Biochemist: This site on the bacterial flagellar assembly factor FliW mixes oily side chains with charged loops and exposed backbone. How does a minibinder cover the grease while satisfying the polar groups?

The target sequence is: MKRYVFIEETAYAPFLWMQSLEDPHLCFVVVNPLEFLASYQIDVKPVEIQSLELSDLSQARILSIVVVREDPALITANLQGPLIINPATCQGKQVVLLTDRYHTRHYILQEAGQLQSEAPDTRGE

The starting binder, with 67 residues, is: RPPEEENRRVVEKLRQLKAATSDPEAREGFQEAIERFERGGFWAAALAAQSESPDYSVDYFREFLLR

Here is the predicted structure of the unmutated complex.
């Protein structure tokens, strides 16, 4: 069983820092995909969520792993492999969606309907 | 306000978490995160860390704390 801590700070919303407690070198940036893709749908086998003691996904917290790049237009989220978390038990796992609608590299800014927006440290001016 | 102040807030949260645990591996993880944040802030720390496996797959893990 692996343990993680999620760190949230308003200036970096909607992104969170996910830090492994067992492997100091293992950490991720994660984001709620509904923040940039309101149509995001999770299609998984019921057994995937039963192991988390969930009866349905309305009780779950959903996060996607982000790949960070120096150019903010190239930052992606893995929408095919979201993290599903039961906040009542603090248990979570990564699942692979049944649909082929999503991939592992969705450009977050393109999905949000903006082709160009600045990240805090990437302005060319 | 400047990003440095908000990076300091994240570092302070990490220091509090480190102080609250006696688990040696957890303490090391918090210290590593502190050092990465102090070096370049959230995004620079993320760029440095993701060389390790950004598409990490796990069968099961436990979420501990959200702040």

Structural biologist: It starts with three helices against the target and a short strand pairing with the target's backbone. The structures and binding changes all come from computational modelling of the interface, not from measurement. Each swap is made in the binder and judged against the current lead, the best design so far.

Biochemist: What does E25->Q do in the second helix?

Structural biologist: It is predicted to be neutral, so we keep the starting design. Either side chain only grazes target L21, E22 and P24. The pose shifts and the binder's strand loses backbone hydrogen bonds, with no clear net effect.

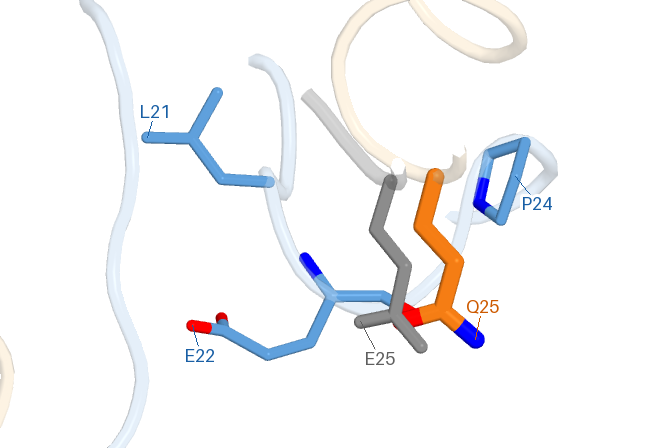
E25->Q beside target L21, E22 and P24, with the old side chain gray, the new one orange and target residues blue. Here and below, any dashes link polar atoms that lie close in one sampled model; the text counts only contacts that most of the models share.

Biochemist: And L66->K, in the tail?

Structural biologist: The prediction is essentially unchanged, and leucine stays. It only brushes target F6, while lysine finds no lasting partner, so there seems little to lose.

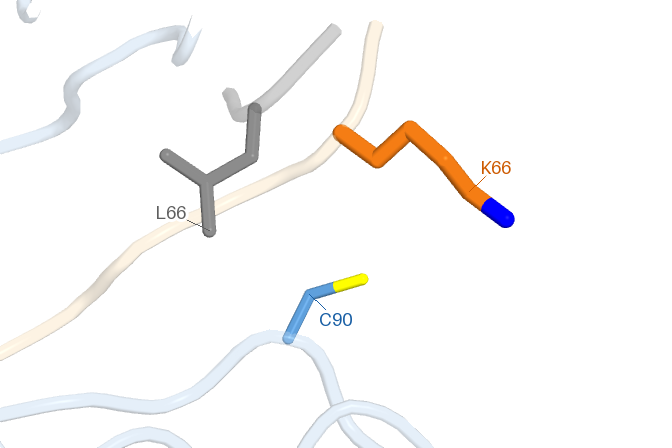
L66->K near target C90, with the old binder overlaid on the new pose.

Biochemist: What about A46->N, in the third helix?

Structural biologist: That mutant is expected to be a weaker binder and is dropped. Alanine rests against target V68, whereas asparagine leaves the binder without a reliable placement. A larger, polar group may fit poorly there, though I have no new contacts to judge from.

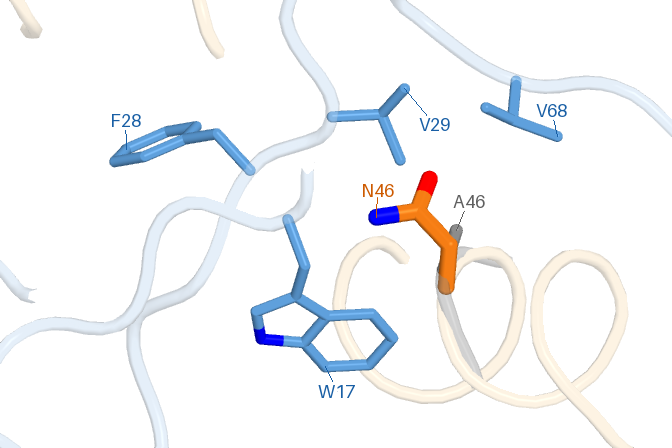
A46->N among target W17, F28, V29 and V68.

Biochemist: How does S53->N fare, in the loop after that helix?

Structural biologist: It comes out ahead in the prediction and becomes the current lead. Serine has no stable contact, and asparagine just reaches target L26. The pose also shifts, bringing binder L17 against target I7 and binder F61 against target F28, while F61 loses its backbone bond to target G92. The benefit may lie in that rearrangement, since the local contact explains little.

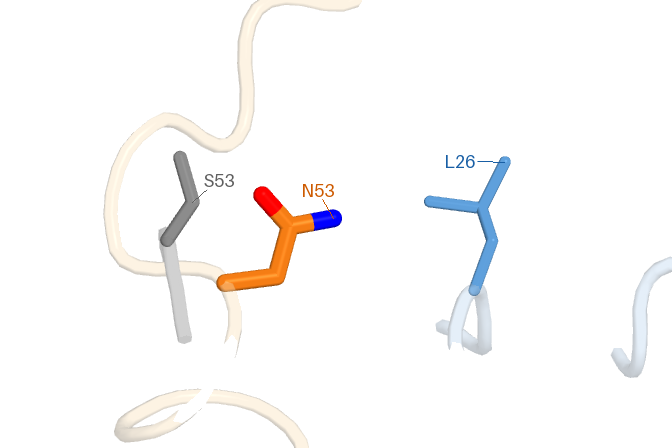
S53->N near target L26, with the old binder overlaid on the new pose.

Biochemist: What happens with A46->E?

Structural biologist: It is predicted to be strongly deleterious, so alanine stays. In the current lead, its methyl lightly touches target W17, V29 and V68; with glutamate, no dependable pose emerges. Burying a charge among those hydrophobic groups would probably be costly.

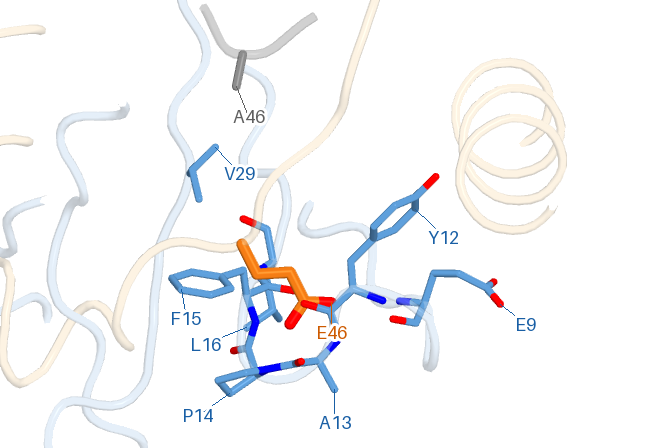
A46->E overlaid on the earlier pose, with target residues including Y12, F15, L16 and V29.

Biochemist: And E25->H?

Structural biologist: This mutant comes out level in the prediction and is set aside. Histidine skims target L21, E22 and P24 just as glutamate does, while a shifted pose trades contacts elsewhere. Together with the glutamine result, that suggests a tolerant, peripheral position.

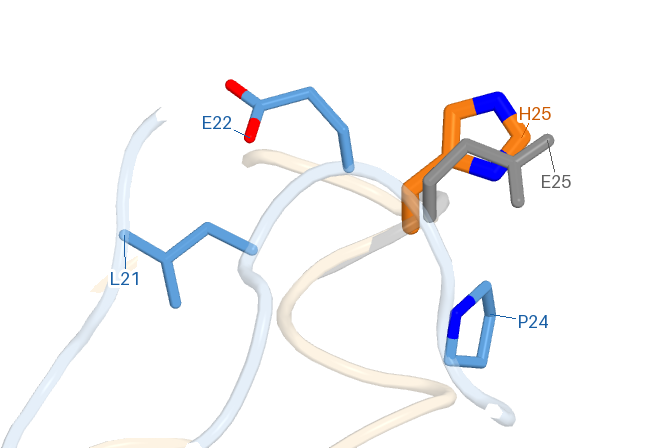
E25->H beside target L21, E22 and P24.

Biochemist: What does L47->R do in the third helix?

Structural biologist: The mutant is expected to be a stronger binder and takes over as the current lead. Both residues lie against target V68, R69 and E70. Arginine keeps a hydrocarbon stretch for packing, and its positive tip may suit target E70 and the solvent, though no salt bridge is evident. Elsewhere, binder E6 and W43 gain contact with target Y12.

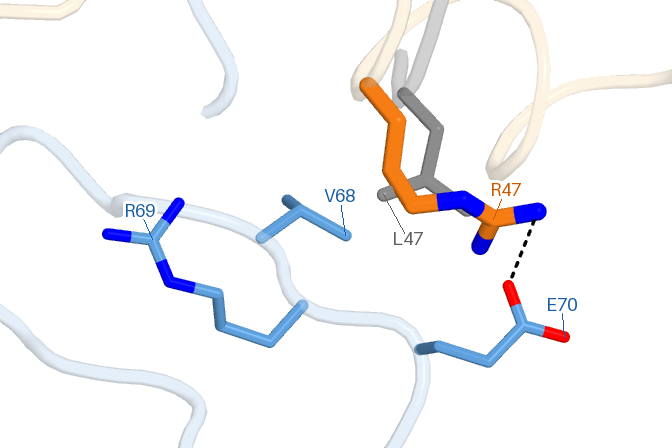
L47->R beside target V68, R69 and E70.

Biochemist: How about A33->Q, in the second helix?

Structural biologist: It is predicted to be beneficial and is carried forward. Alanine makes no consistent contact, but glutamine reaches far enough to hydrogen-bond to the backbone of target P24. With no other contacts changing, that bond is the likely reason.

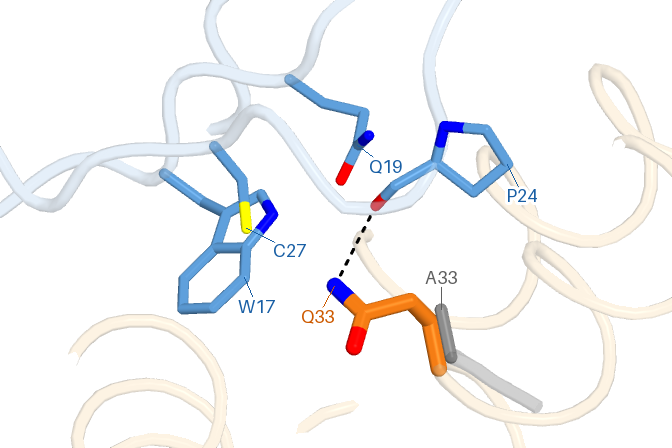
A33->Q with target W17, Q19, P24 and C27.

Biochemist: And Q33->R at the same position?

Structural biologist: Predicted binding is about the same, so glutamine remains. Arginine gives up the backbone bond and only brushes target P24, H25 and C27. New packing of binder A45 on target W17 may compensate, so that bond does not look indispensable.

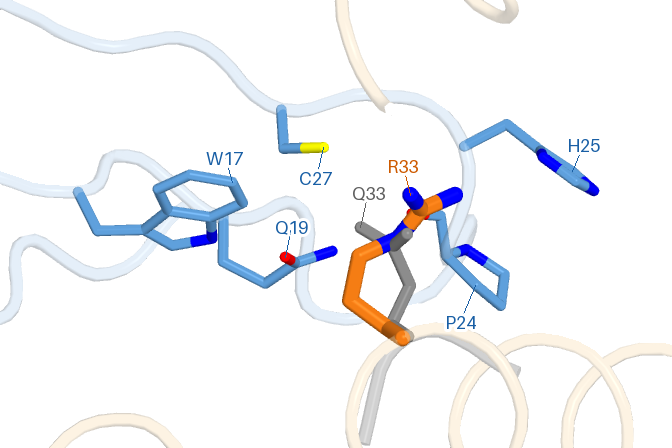
Q33->R with target W17, Q19, P24, H25 and C27.

Biochemist: What comes of E52->S, at the end of the third helix?

Structural biologist: It is neutral in the prediction and is not adopted. Glutamate makes only glancing contact with target H25 in the current lead, and serine has no regular partner. Binder V58 picks up target V96 without apparent benefit.

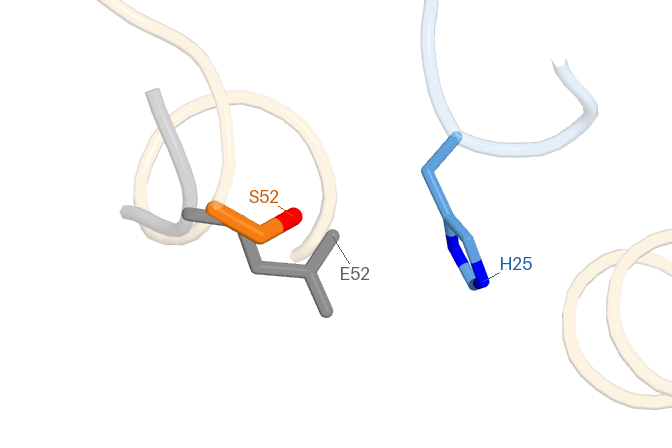
E52->S near target H25.

Biochemist: What about F64->E, just past the strand?

Structural biologist: This mutant comes out ahead in the prediction and is now the current lead. Before the swap, F64 sits among target Y4, M18, L83, I85, G92 and K93, largely the pocket that binder F61 fills in the starting design. Glutamate instead lies against target R3 and L21, pairing its backbone with target Y4, and F61 occupies the pocket.

My inference is that a charge disfavors the oily pocket and suits the neighboring arginine, settling the strand in one alignment. The shifted pose also lets binder N53 hydrogen-bond to the backbone of target H25.

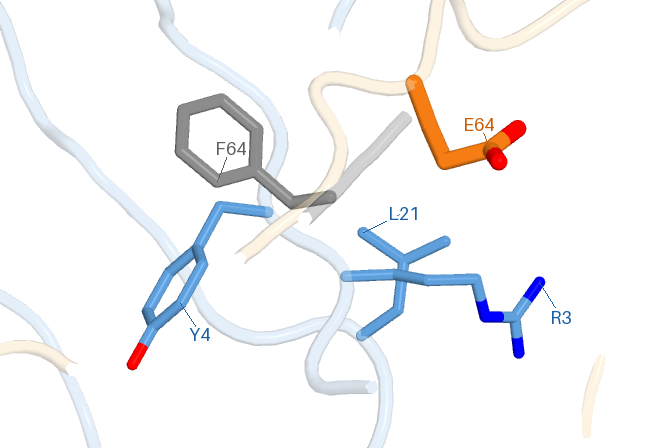
F64->E with target R3, Y4 and L21, the old binder overlaid on the new pose.

Biochemist: How does F61->Y fare, within the strand?

Structural biologist: It is predicted to be deleterious, and phenylalanine stays. F61 nestles among target Y4, F6, M18, I85, G92 and K93, with a backbone bond to target G92. Tyrosine loses those contacts and rests on target Q94, while binder E63 loses its salt bridge to target R61. The pocket probably accommodates the added hydroxyl poorly.

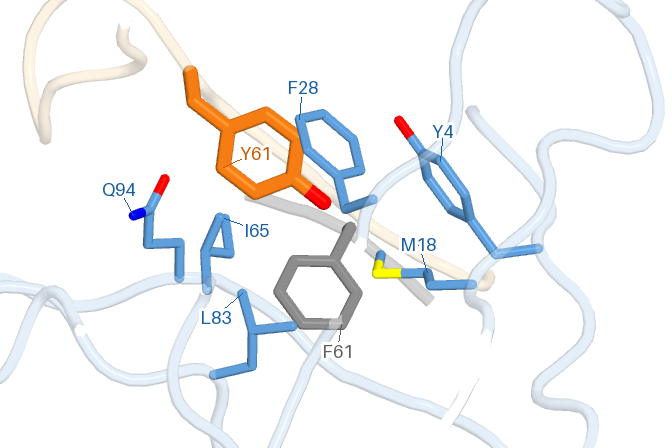
F61->Y with target Y4, M18, F28, I65, L83 and Q94, the old binder overlaid on the new pose.

Biochemist: And E64->Q?

Structural biologist: That is expected to be a weaker binder, so we keep glutamate. Glutamine preserves the backbone bond to target Y4 but exchanges target R3 and L21 for V5. Since the side chains are similar in size, this suggests that the negative charge itself matters.

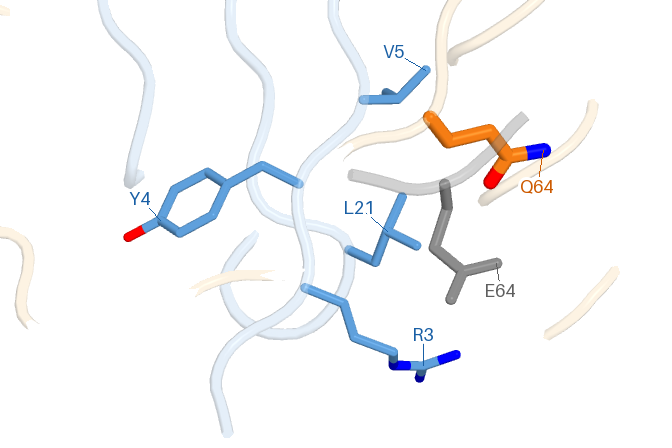
E64->Q beside target R3, Y4, V5 and L21.

Biochemist: What does L14->Y do in the first helix?

Structural biologist: It makes no clear difference to the prediction, and leucine is retained. Tyrosine keeps the packing against target Q19 and adds hydrogen bonds to target W17 and Q19. However, binder Q33 loses its bond to target P24, which may cancel the gain.

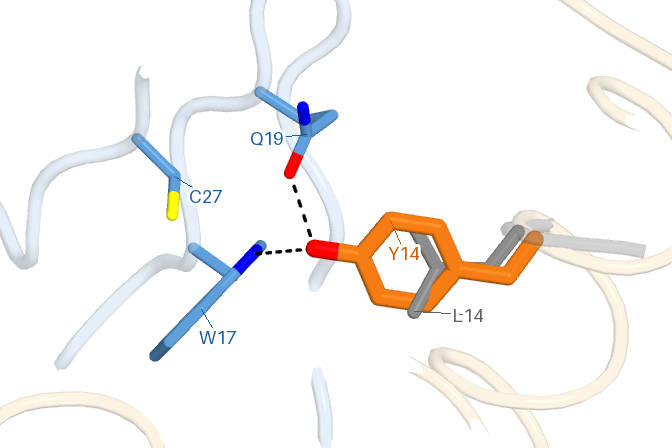
L14->Y near target W17, Q19 and C27.

Biochemist: How about Y60->F, just before the strand?

Structural biologist: The swap is predicted to be neutral and is left out. Both rings contact target M1, Q91 and K93. Phenylalanine gives up the hydrogen bond to target Q91 and adds contact with target L52, so the hydroxyl appears dispensable.

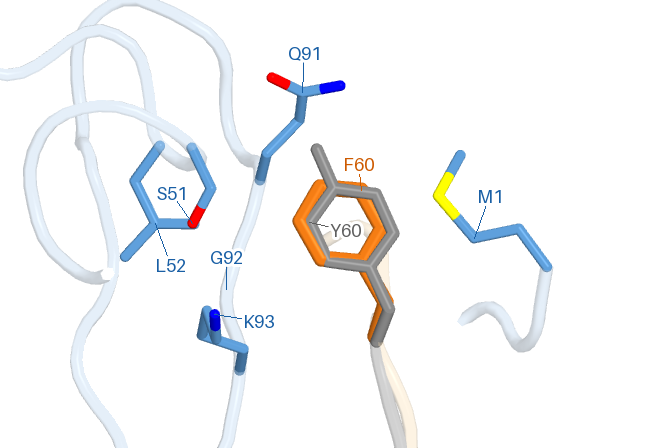
Y60->F among target M1, S51, L52, Q91, G92 and K93.

Biochemist: What happens with F42->P, in the third helix?

Structural biologist: It comes out far behind in the prediction and is discarded. Phenylalanine spans target Y12, F15, W17 and V29, of which proline keeps only Y12 and W17. Binder A46 also loses target V68. Removing the broad ring probably leaves this patch poorly covered, and proline, lacking a backbone amide hydrogen, may disturb the helix.

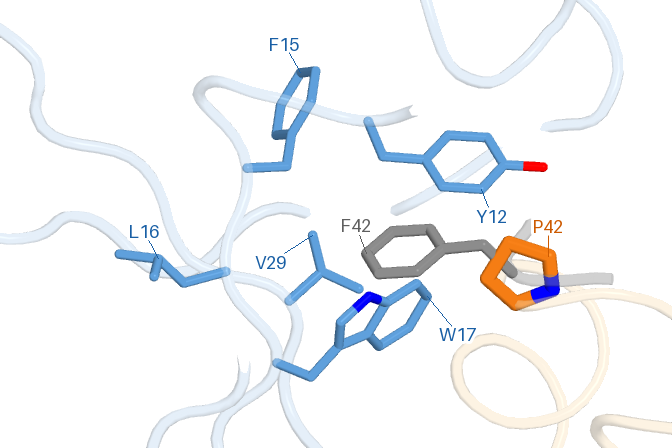
F42->P among target Y12, F15, L16, W17 and V29.

Biochemist: And A46->S?

Structural biologist: A weaker binder is expected, so alanine remains. Both residues touch target W17 and V68, so the local contacts do not explain the difference. Serine, asparagine and glutamate are all larger and more polar than alanine, which suggests a snug, nonpolar spot.

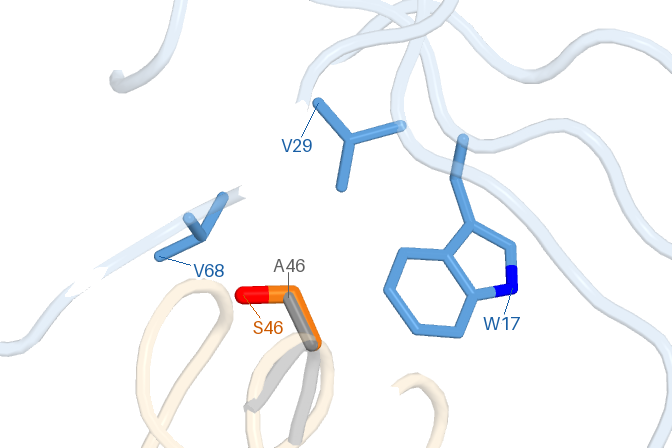
A46->S beside target W17, V29 and V68.

Biochemist: Which design is best overall?

Structural biologist: The one carrying S53->N, L47->R, A33->Q and F64->E. It is expected to be a far stronger binder than the starting design, and its interface is predicted with confidence.

Its sequence is: RPPEEENRRVVEKLRQLKAATSDPEAREGFQEQIERFERGGFWAAARAAQSENPDYSVDYFREELLR

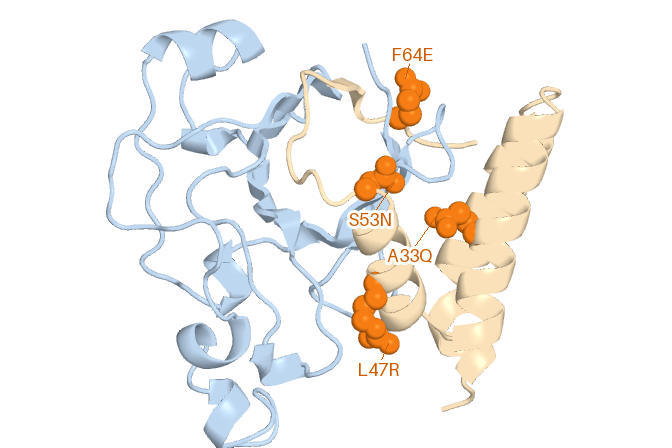
The final complex, with the target pale blue, the binder pale orange and side chains that differ from the start as orange spheres.

Biochemist: So what does FliW want from a binder?

Structural biologist: The predictions favor two hydrophobic anchors. Binder F42, alongside W43 and a small, nonpolar A46, covers target Y12, F15, W17, V29 and V68. Binder F61 fills the pocket around target Y4, F6 and M18, while its strand pairs with the target's backbone.

Around those anchors they favor polar binder residues: glutamine or arginine at 33, arginine at 47, asparagine at 53, and glutamate at 64 beside target R3. Binder positions 14, 25, 52, 60 and 66 tolerate the swaps tried. They argue against proline at 42, larger or polar groups at 46, a hydroxyl on the ring at 61, and removing the negative charge at 64.